# Nanobody variants against an AraC effector-binding domain-containing protein

Target, possibly one domain of the full protein: MFTKCEIKDKPAQPIMSIRMRTAVQELPNVLGKAFGDVAMAIGQQGQQPGGPPFVAYYNMDMQDLDIEVGFPVAKKLQAKGDVKPGEIPAGKVATTVYTGPYGDGMKEAYEALSKLVEEKGLAPTGVVYEIYFNSPMDTPPEKLQTQIVFPLKG

Starting nanobody, numbered sequentially like the target: QVQLVESGGGLVQAGGSLRLSCAASGSFVSVLFMGWYRQAPGKQRELVAVIFLFEYIKYADSVEGRSTISSDNAKNTVYLQLSSLKPEDTAVYYCNALFTNERDPLDYFNYWGQGTQVTVSS

Predicted complex (target, then binder):
Amino acid sequence: MFTKCEIKDKPAQPIMSIRMRTAVQELPNVLGKAFGDVAMAIGQQGQQPGGPPFVAYYNMDMQDLDIEVGFPVAKKLQAKGDVKPGEIPAGKVATTVYTGPYGDGMKEAYEALSKLVEEKGLAPTGVVYEIYFNSPMDTPPEKLQTQIVFPLKG
Amino acid sequence: QVQLVESGGGLVQAGGSLRLSCAASGSFVSVLFMGWYRQAPGKQRELVAVIFLFEYIKYADSVEGRSTISSDNAKNTVYLQLSSLKPEDTAVYYCNALFTNERDPLDYFNYWGQGTQVTVSS
């Protein structure tokens, strides 16, 4: 299940993140450590995450994903080890909120977003953000909530 | 509305132990992040331990090996056990949490507790 797909304008969003390569099978093993390292880098500078954690996908090669793992922040912070300051660019996005298990169930939400972008005569940048509003550790799969964001070309 | 209440602070001799509690109450759906920060006089507030998504745990180097963060989800409470306490651990300890709203997942809130004083004498 997913909300009505929408086109919105989003402001630039400062972030702290780690950029990495991984096979899709390794995501469960690497994401926890990466999110923890980012959260600690933010917190050691006296700040707290400014919103839910995200993963950005820069490609869709499941054997060699190029991803960025992080949190939004209220202001630019200093780099600490592998954790770097960055920004989600301002611009138009197509977005929906998906409720349900990760994996194949999300495919319909991705297809609906792609269809909306095509119907509007717009073009995606090729980057996809997933923003996680709860965790499989304390939330049943049918209640997991993930925002999917397709940035759009200008 | 959400409230975070810290407890368990106090005066303790060096080498001693304390267990801090952070209890969450109010209307919320999920806790994405719960972190223990501390602020000593004249210093910047710093994160010392975090439990993220109720499984991912990270400690600051200054307390690693001397602290344990844990949670009791039934009570919406997170604990920080501090042991082998040193005078430099003297600070006000705060909890901070990020909450989400099931009705509107884009509607999230970050809250701080009022703090609990930990004083470690030599």
């Amino acid at each position: 299940m997913f909300t009505k797909c929408e086109i919105k304008d989003k402001p630039a969003q400062p972030i702290m993140s780690i950029r990495m390569r991984t096979a899709v099978q390794e995501l469960p093993n690497v994401l926890g450590k990466a999110f923890g390292d980012v959260a600690m880098a933010i917190g050691q500078q006296g700040q707290q995450p400014g919103g839910p954690p995200f993963v950005a996908y820069y490609n869709m090669d499941m054997q060699d994903l190029d991803i960025e793992v992080g949190f939004p922040v209220a202001k630019k912070l200093q780099a600490k080890g592998d954790v770097k300051p960055g920004e989600i660019p301002a611009g138009k996005v197509a977005t929906t909120v998906y409720t349900g298990p990760y994996g194949d169930g999300m495919k319909e939400a991705y297809e609906a977003l792609s269809k909306l972008v095509e119907e509007k005569g717009l073009a995606p940048t090729g980057v996809v953000y997933e923003i996680y509003f709860n965790s499989p550790m304390d939330t049943p799969p049918e209640k997991l909530q993930t925002q999917i964001v397709f940035p759009l070309k200008g | 509305q959400v409230q975070l209440v810290e407890s368990g602070g106090g005066l303790v001799q060096a080498g001693g132990s304390l267990r801090l509690s952070c209890a969450a109450s109010g209307s919320f759906v999920s806790v994405l992040f719960m972190g223990w920060y501390r602020q000593a006089p004249g210093k910047q507030r710093e994160l010392v331990a975090v439990i993220f998504l109720f499984e991912y745990i990270k400690y600051a180097d200054s307390v690693e090996g001397r602290s344990t963060i844990s949670s009791d989800n039934a009570k919406n409470t997170v604990y920080l056990q501090l042991s082998s306490l040193k005078p430099e651990d003297t600070a006000v300890y705060y909890c901070n949490a990020l909450f989400t709203n099931e009705r509107d997942p884009l509607d999230y809130f970050n809250y701080w507790g009022q703090g609990t004083q930990v004083t470690v004498s030599s």

Every structure and every verdict on binding here comes from computation, not from experiment.

## Variant 1

What follows from swapping the binder's L to S at position 32, L to F at 98, P to I at 105 and L to Y at 106? L32 touches target P52, F133 and N134, L98 meets G51, and P105 and L106 share F133.

Prediction: The variant ranks far worse than the start. S32 hydrogen-bonds to target F133's backbone and F98 keeps G51, but I105 and Y106 lose steady contact. Less nonpolar cover over F133 is a plausible cause.

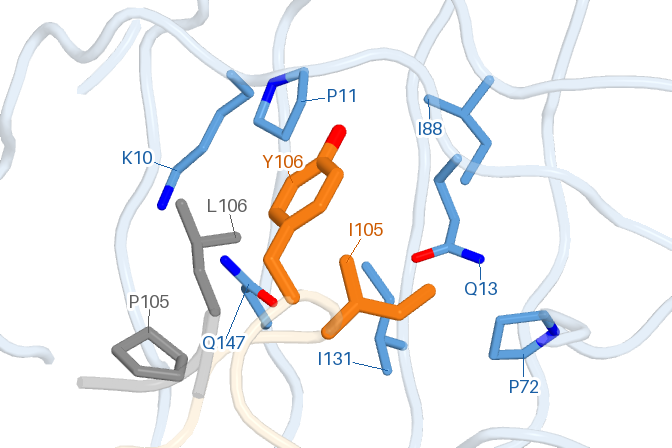
P to I at 105 and L to Y at 106 near target I131 and Q147, with the old binder overlaid on the new pose (old side chains gray, new orange, target blue). The close-ups each come from a single predicted structure, whose polar contacts are dashed; the text counts only contacts that most of the models share.

## Variant 2

How does the start fare with L to P at position 32 and F to G at 33? These CDR1 residues rest against target P52, F133 and N134, and against P49, respectively.

Prediction: It ranks far worse. No reliable binding arrangement emerges, so contacts cannot explain why; losing large side chains or distorting the loop could be responsible.

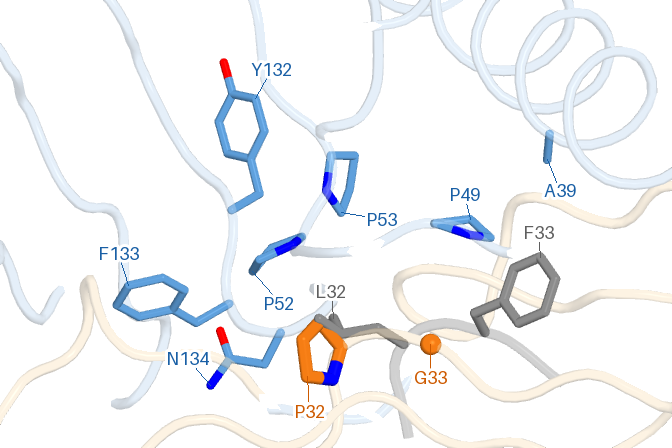
L to P at 32 and F to G at 33, with target P49, P52 and F133.

## Variant 3

What about F to Q at position 54, beside target D138, and P to G at 105, beside target F133 and Q145?

Prediction: The pair is harmless but brings no gain. Q54 hydrogen-bonds to target D138, perhaps offsetting G105's fainter contact.

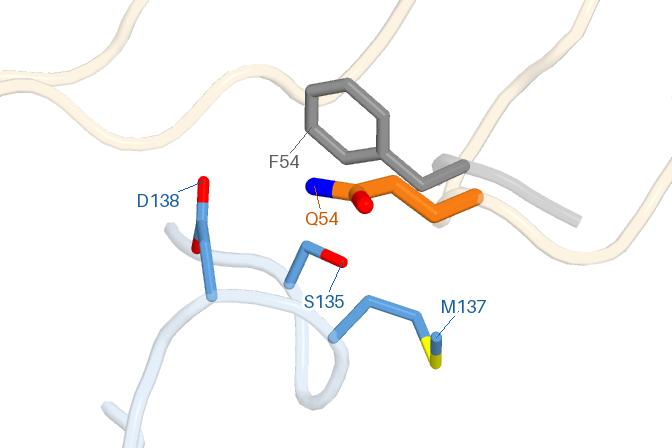
F to Q at 54, with target M137 and D138.

## Variant 4

Suppose CDR2 takes F to V at position 52 and F to L at 54. F52 lies against target F35 and F71, and F54 against D138.

Prediction: This ranks better and becomes the running best. V52 keeps both aromatic partners, while L54 adds target M137. Smaller side chains may let the loop settle more closely, though neither swap is tested alone.

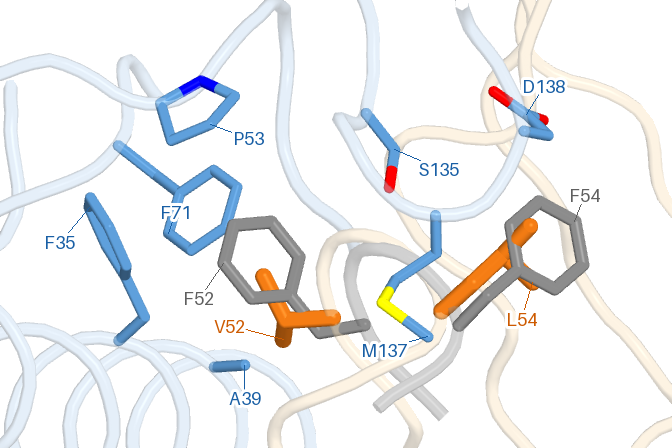
F to V at 52 and F to L at 54, with target F35, F71, M137 and D138.

## Variant 5

With V52 and L54 carried forward, what do E to D at position 55 and I to T at 57 do? E55 touches target M137; I57 has no lasting partner.

Prediction: The ranking holds level. D55 still reaches target M137 and T57 stays uninvolved, so little changes locally.

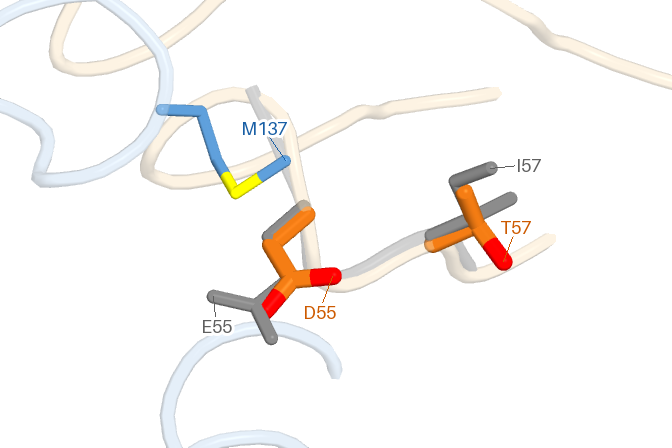
E to D at 55 and I to T at 57, with target M137.

## Variant 6

Consider E to S at position 55, Y to L at 56, N to W at 96 and Y to N at 108. The old residues respectively contact target M137; G32 and F35; Q48; and G51, P52 and F133.

Prediction: Together they are very harmful. S55 and L56 keep their partners and W96 adds target P49, but N108 retains only P52. Losing tyrosine rings, which lie well against glycine and proline, may contribute.

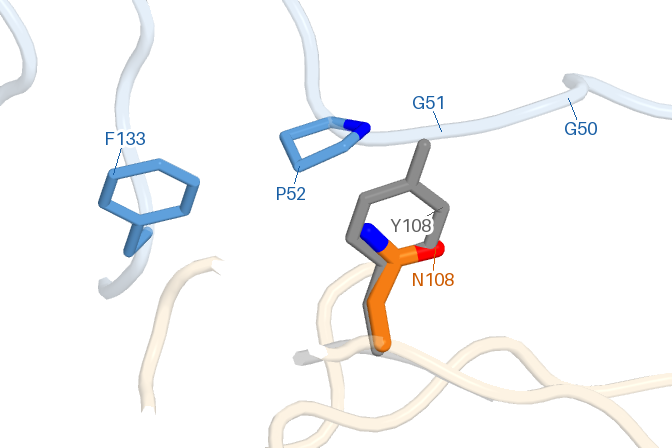
Y to N at 108, with target G51, P52 and F133.

## Variant 7

What happens with V to A at position 29, which grazes target D138, and E to D at 55, next to target M137?

Prediction: Both together are harmless, without improving on the running best. A29 remains peripheral and D55 keeps target M137, which probably explains the tie.

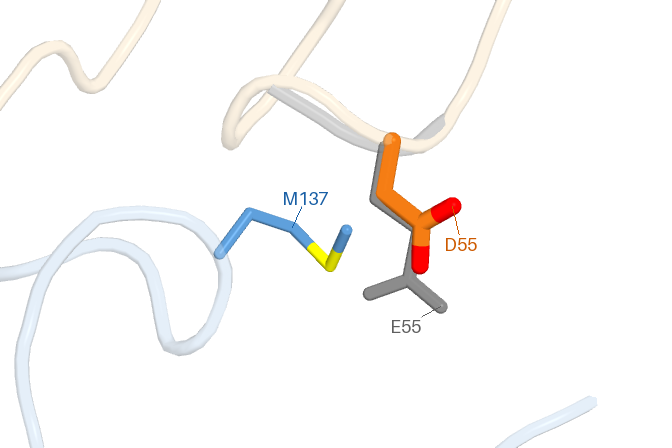
E to D at 55, with target M137.

## Variant 8

How does L to P at position 53 combine with E to D at 55? L53 contacts target F35, P53 and S135, hydrogen-bonding to the last through its backbone; E55 meets M137.

Prediction: The variant ranks about the same. The new proline, lacking a backbone NH, loses that bond and keeps only target F35, while D55 retains M137. The contacts leave this tolerance unexplained.

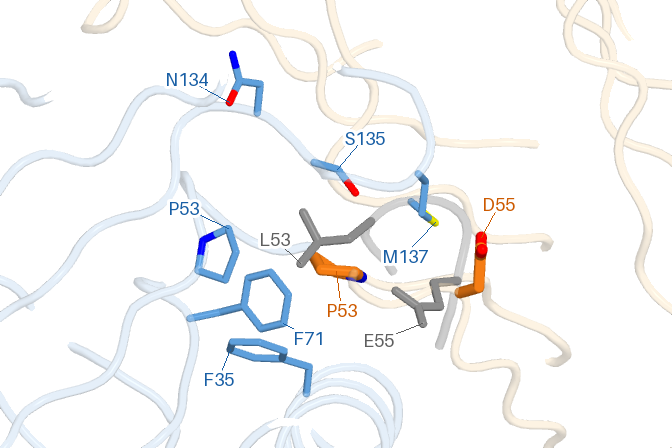
L to P at 53 and E to D at 55, with target F35, S135 and M137.

## Variant 9

What results from L to Y at position 32 and L to A at 98? L32 spans target P52, P53, F133 and N134, and L98 touches G51.

Prediction: The ranking hardly moves. A98 loses contact, but Y32 covers target G51, P52 and P53, so its ring may fill in.

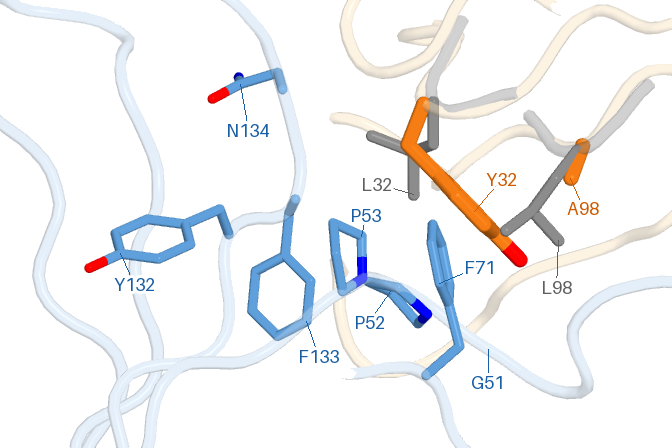
L to Y at 32 and L to A at 98, with target G51, P52 and P53.

## Variant 10

Take S to R at position 30 and P to Y at 105. S30 hydrogen-bonds to target S135 and D138, and P105 now touches V97 and Q145.

Prediction: The swaps are neutral overall. R30 gives up those bonds, while Y105 meets target F133 and Q145, possibly compensating.

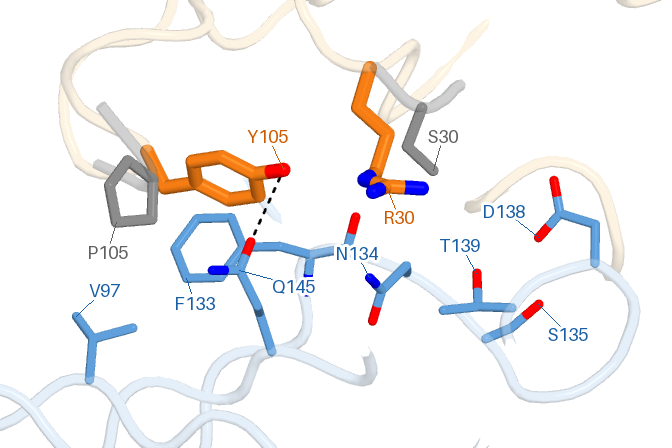
S to R at 30 and P to Y at 105, with target F133, D138 and Q145.

## Variant 11

What if P to Y at position 105 accompanies L to I at 106? Both old residues touch target V97; P105 also reaches Q145, and L106 reaches F133 and Q147.

Prediction: This ties with the running best. Y105 preserves proline's partners and I106 keeps target F133, apparently enough nonpolar contact.

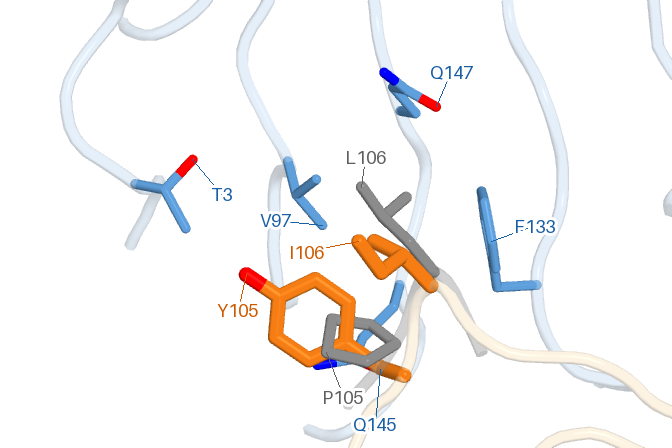
P to Y at 105 and L to I at 106, with target V97, F133 and Q145.

## Variant 12

How do S to N at position 30, L to R at 54, Y to R at 59 and L to V at 106 fare? S30 bonds to target S135 and D138, L54 touches M137 and D138, Y59 skims M40, and L106 meets V97, F133 and Q147.

Prediction: The variant ranks better, and all four swaps enter the running best. N30 hydrogen-bonds to target N134 and Q145, and R54 forms a salt bridge with D138. R59 stays marginal and V106 keeps only Q147. The new polar pairings are likely contributors, though none is isolated.

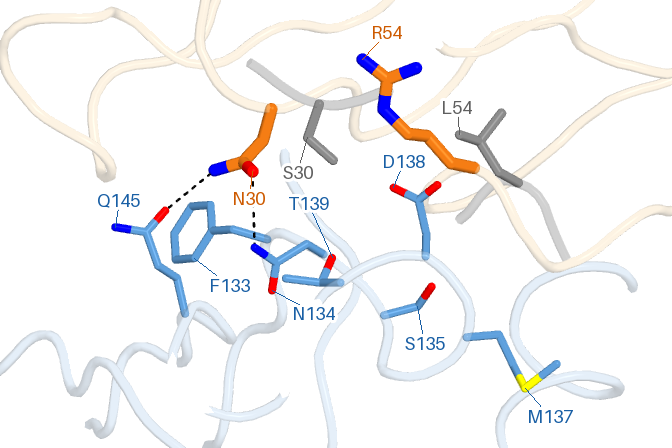
S to N at 30 and L to R at 54, with target N134, D138 and Q145.

## Variant 13

What comes of L to I at position 32, L to V at 53, E to I at 55 and L to G at 98? L32 touches target P52 and F133, L53 reaches from F35 to Y132–S135, E55 now hydrogen-bonds to S135, and L98 meets G51.

Prediction: The set is harmful. I32 keeps its partners, but V53 and I55 lose their bonds to target S135, G98 loses contact, and binder R54's salt bridge disappears. A loosened CDR2 may be the cost.

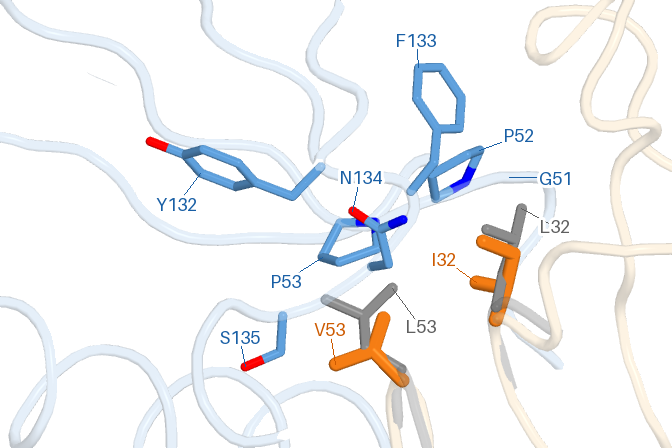
L to I at 32 and L to V at 53, with target P52, F133 and S135.

## Variant 14

Consider L to Q at position 53 and Y to N at 56. Both old residues touch target F35; L53 also covers P53 and Y132–N134, and Y56 covers G32.

Prediction: This ranks far worse. Q53 keeps just target F35 and S135, and N56 bonds to G32's backbone but leaves F35. Polar amides probably suit this hydrophobic patch poorly.

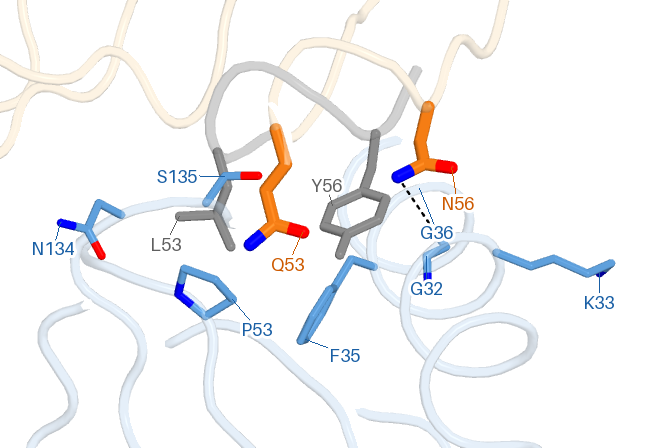
L to Q at 53 and Y to N at 56, with target G32, F35 and S135.

## Variant 15

What about N to S at position 30, R to F at 54, E to R at 55 and V to E at 106? The first three bond to target N134 and Q145, D138, and S135, respectively; V106 touches Q147.

Prediction: The combination is very harmful. E106 gains a salt bridge with target K8 and S30 bonds to D138, but the earlier bonds from positions 30, 54 and 55 vanish, probably outweighing these gains.

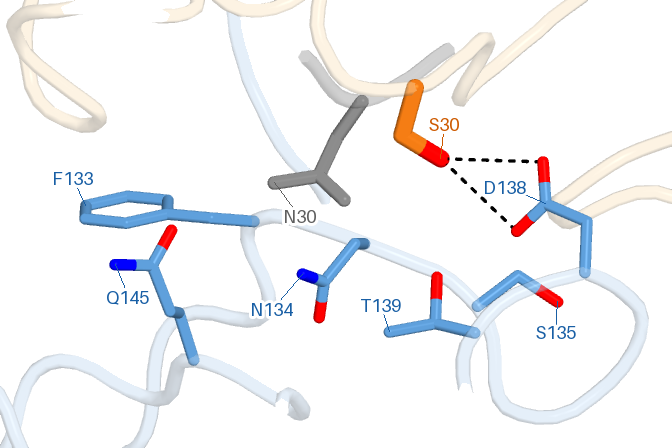
N to S at 30, with target N134, D138 and Q145.

## Variant 16

How do L to G at position 32, F to L at 33, V to Y at 52 and Y to I at 108 fare? The old residues respectively meet target P52 and F133; P49; F35 and F71; and G50–P52.

Prediction: The variant ranks far worse. L33 gains partners, but G32 in the binder loses contact, Y52 leaves target F71 and I108 leaves G50. Lost cover and crowding at 52 may both matter.

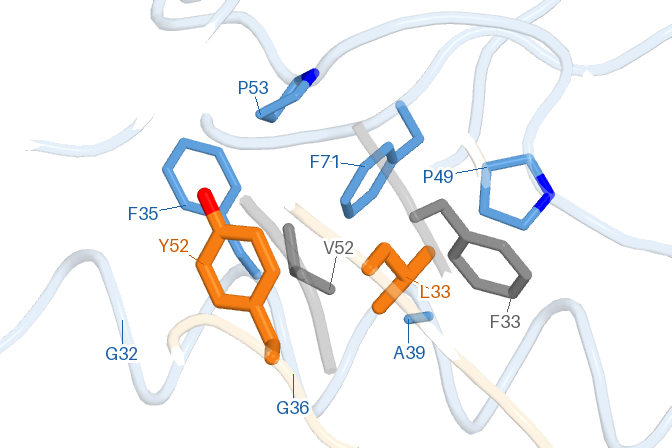
F to L at 33 and V to Y at 52, with target F35, P49 and F71.

## Variant 17

What follows from N to S at position 30 and E to G at 55? N30 hydrogen-bonds to target N134 and Q145, and E55 to S135.

Prediction: The pair ranks worse. Those bonds disappear, and binder L53 loses target Y132–N134, suggesting that the polar links help position their neighbors.

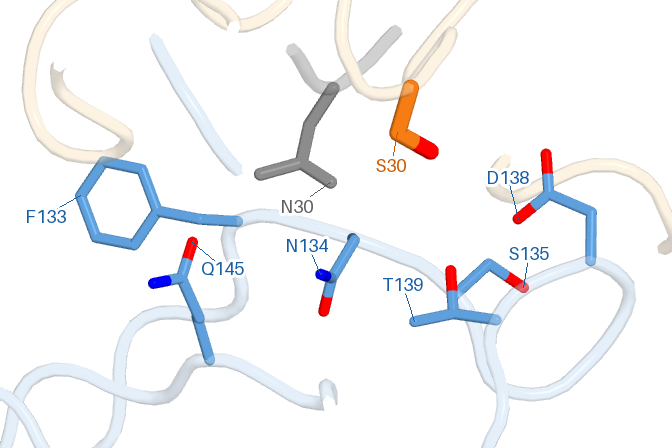
N to S at 30, with target F133, N134 and Q145.

## What this target wants

The overall best is variant 12, which ranks far better than the start and has a confidently modelled interface: QVQLVESGGGLVQAGGSLRLSCAASGSFVNVLFMGWYRQAPGKQRELVAVIVLREYIKRADSVEGRSTISSDNAKNTVYLQLSSLKPEDTAVYYCNALFTNERDPVDYFNYWGQGTQVTVSS

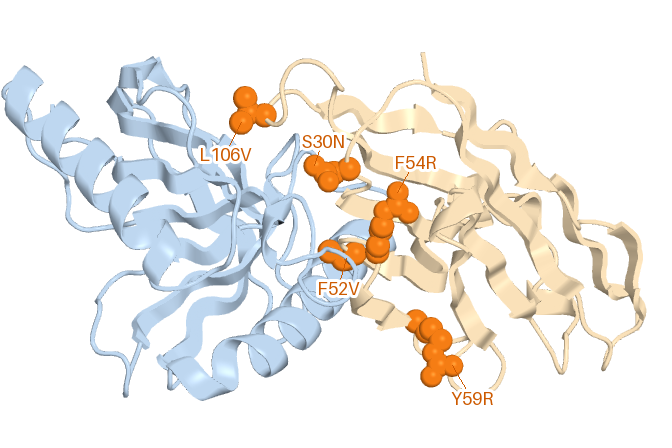
The final complex, target pale blue and binder pale orange, with side chains that differ from the start as orange spheres.

The predictions favor nonpolar cover over target F35, F71, F133 and the P49–P53 loop. The binder supplies it with a compact V52, leucine at 53, a large side chain at 32, and rings at 33, 56 and 108. Along target N134–D138 and Q145, they favor matched polar partners: N30, R54 and an acidic residue at 55. Binder Y37, L47 and K58 hold the target's D37–Q47 stretch, though no swap tests them.

Binder positions 29, 57, 98 and 105 appear tolerant, and 106 accepts valine, leucine or isoleucine. Because swaps come in groups, individual blame is uncertain, but the predictions argue against tiny residues or proline at 32, glutamine at 53, tyrosine at 52 or 106, glutamate at 106, and removing the rings at 33, 56 and 108.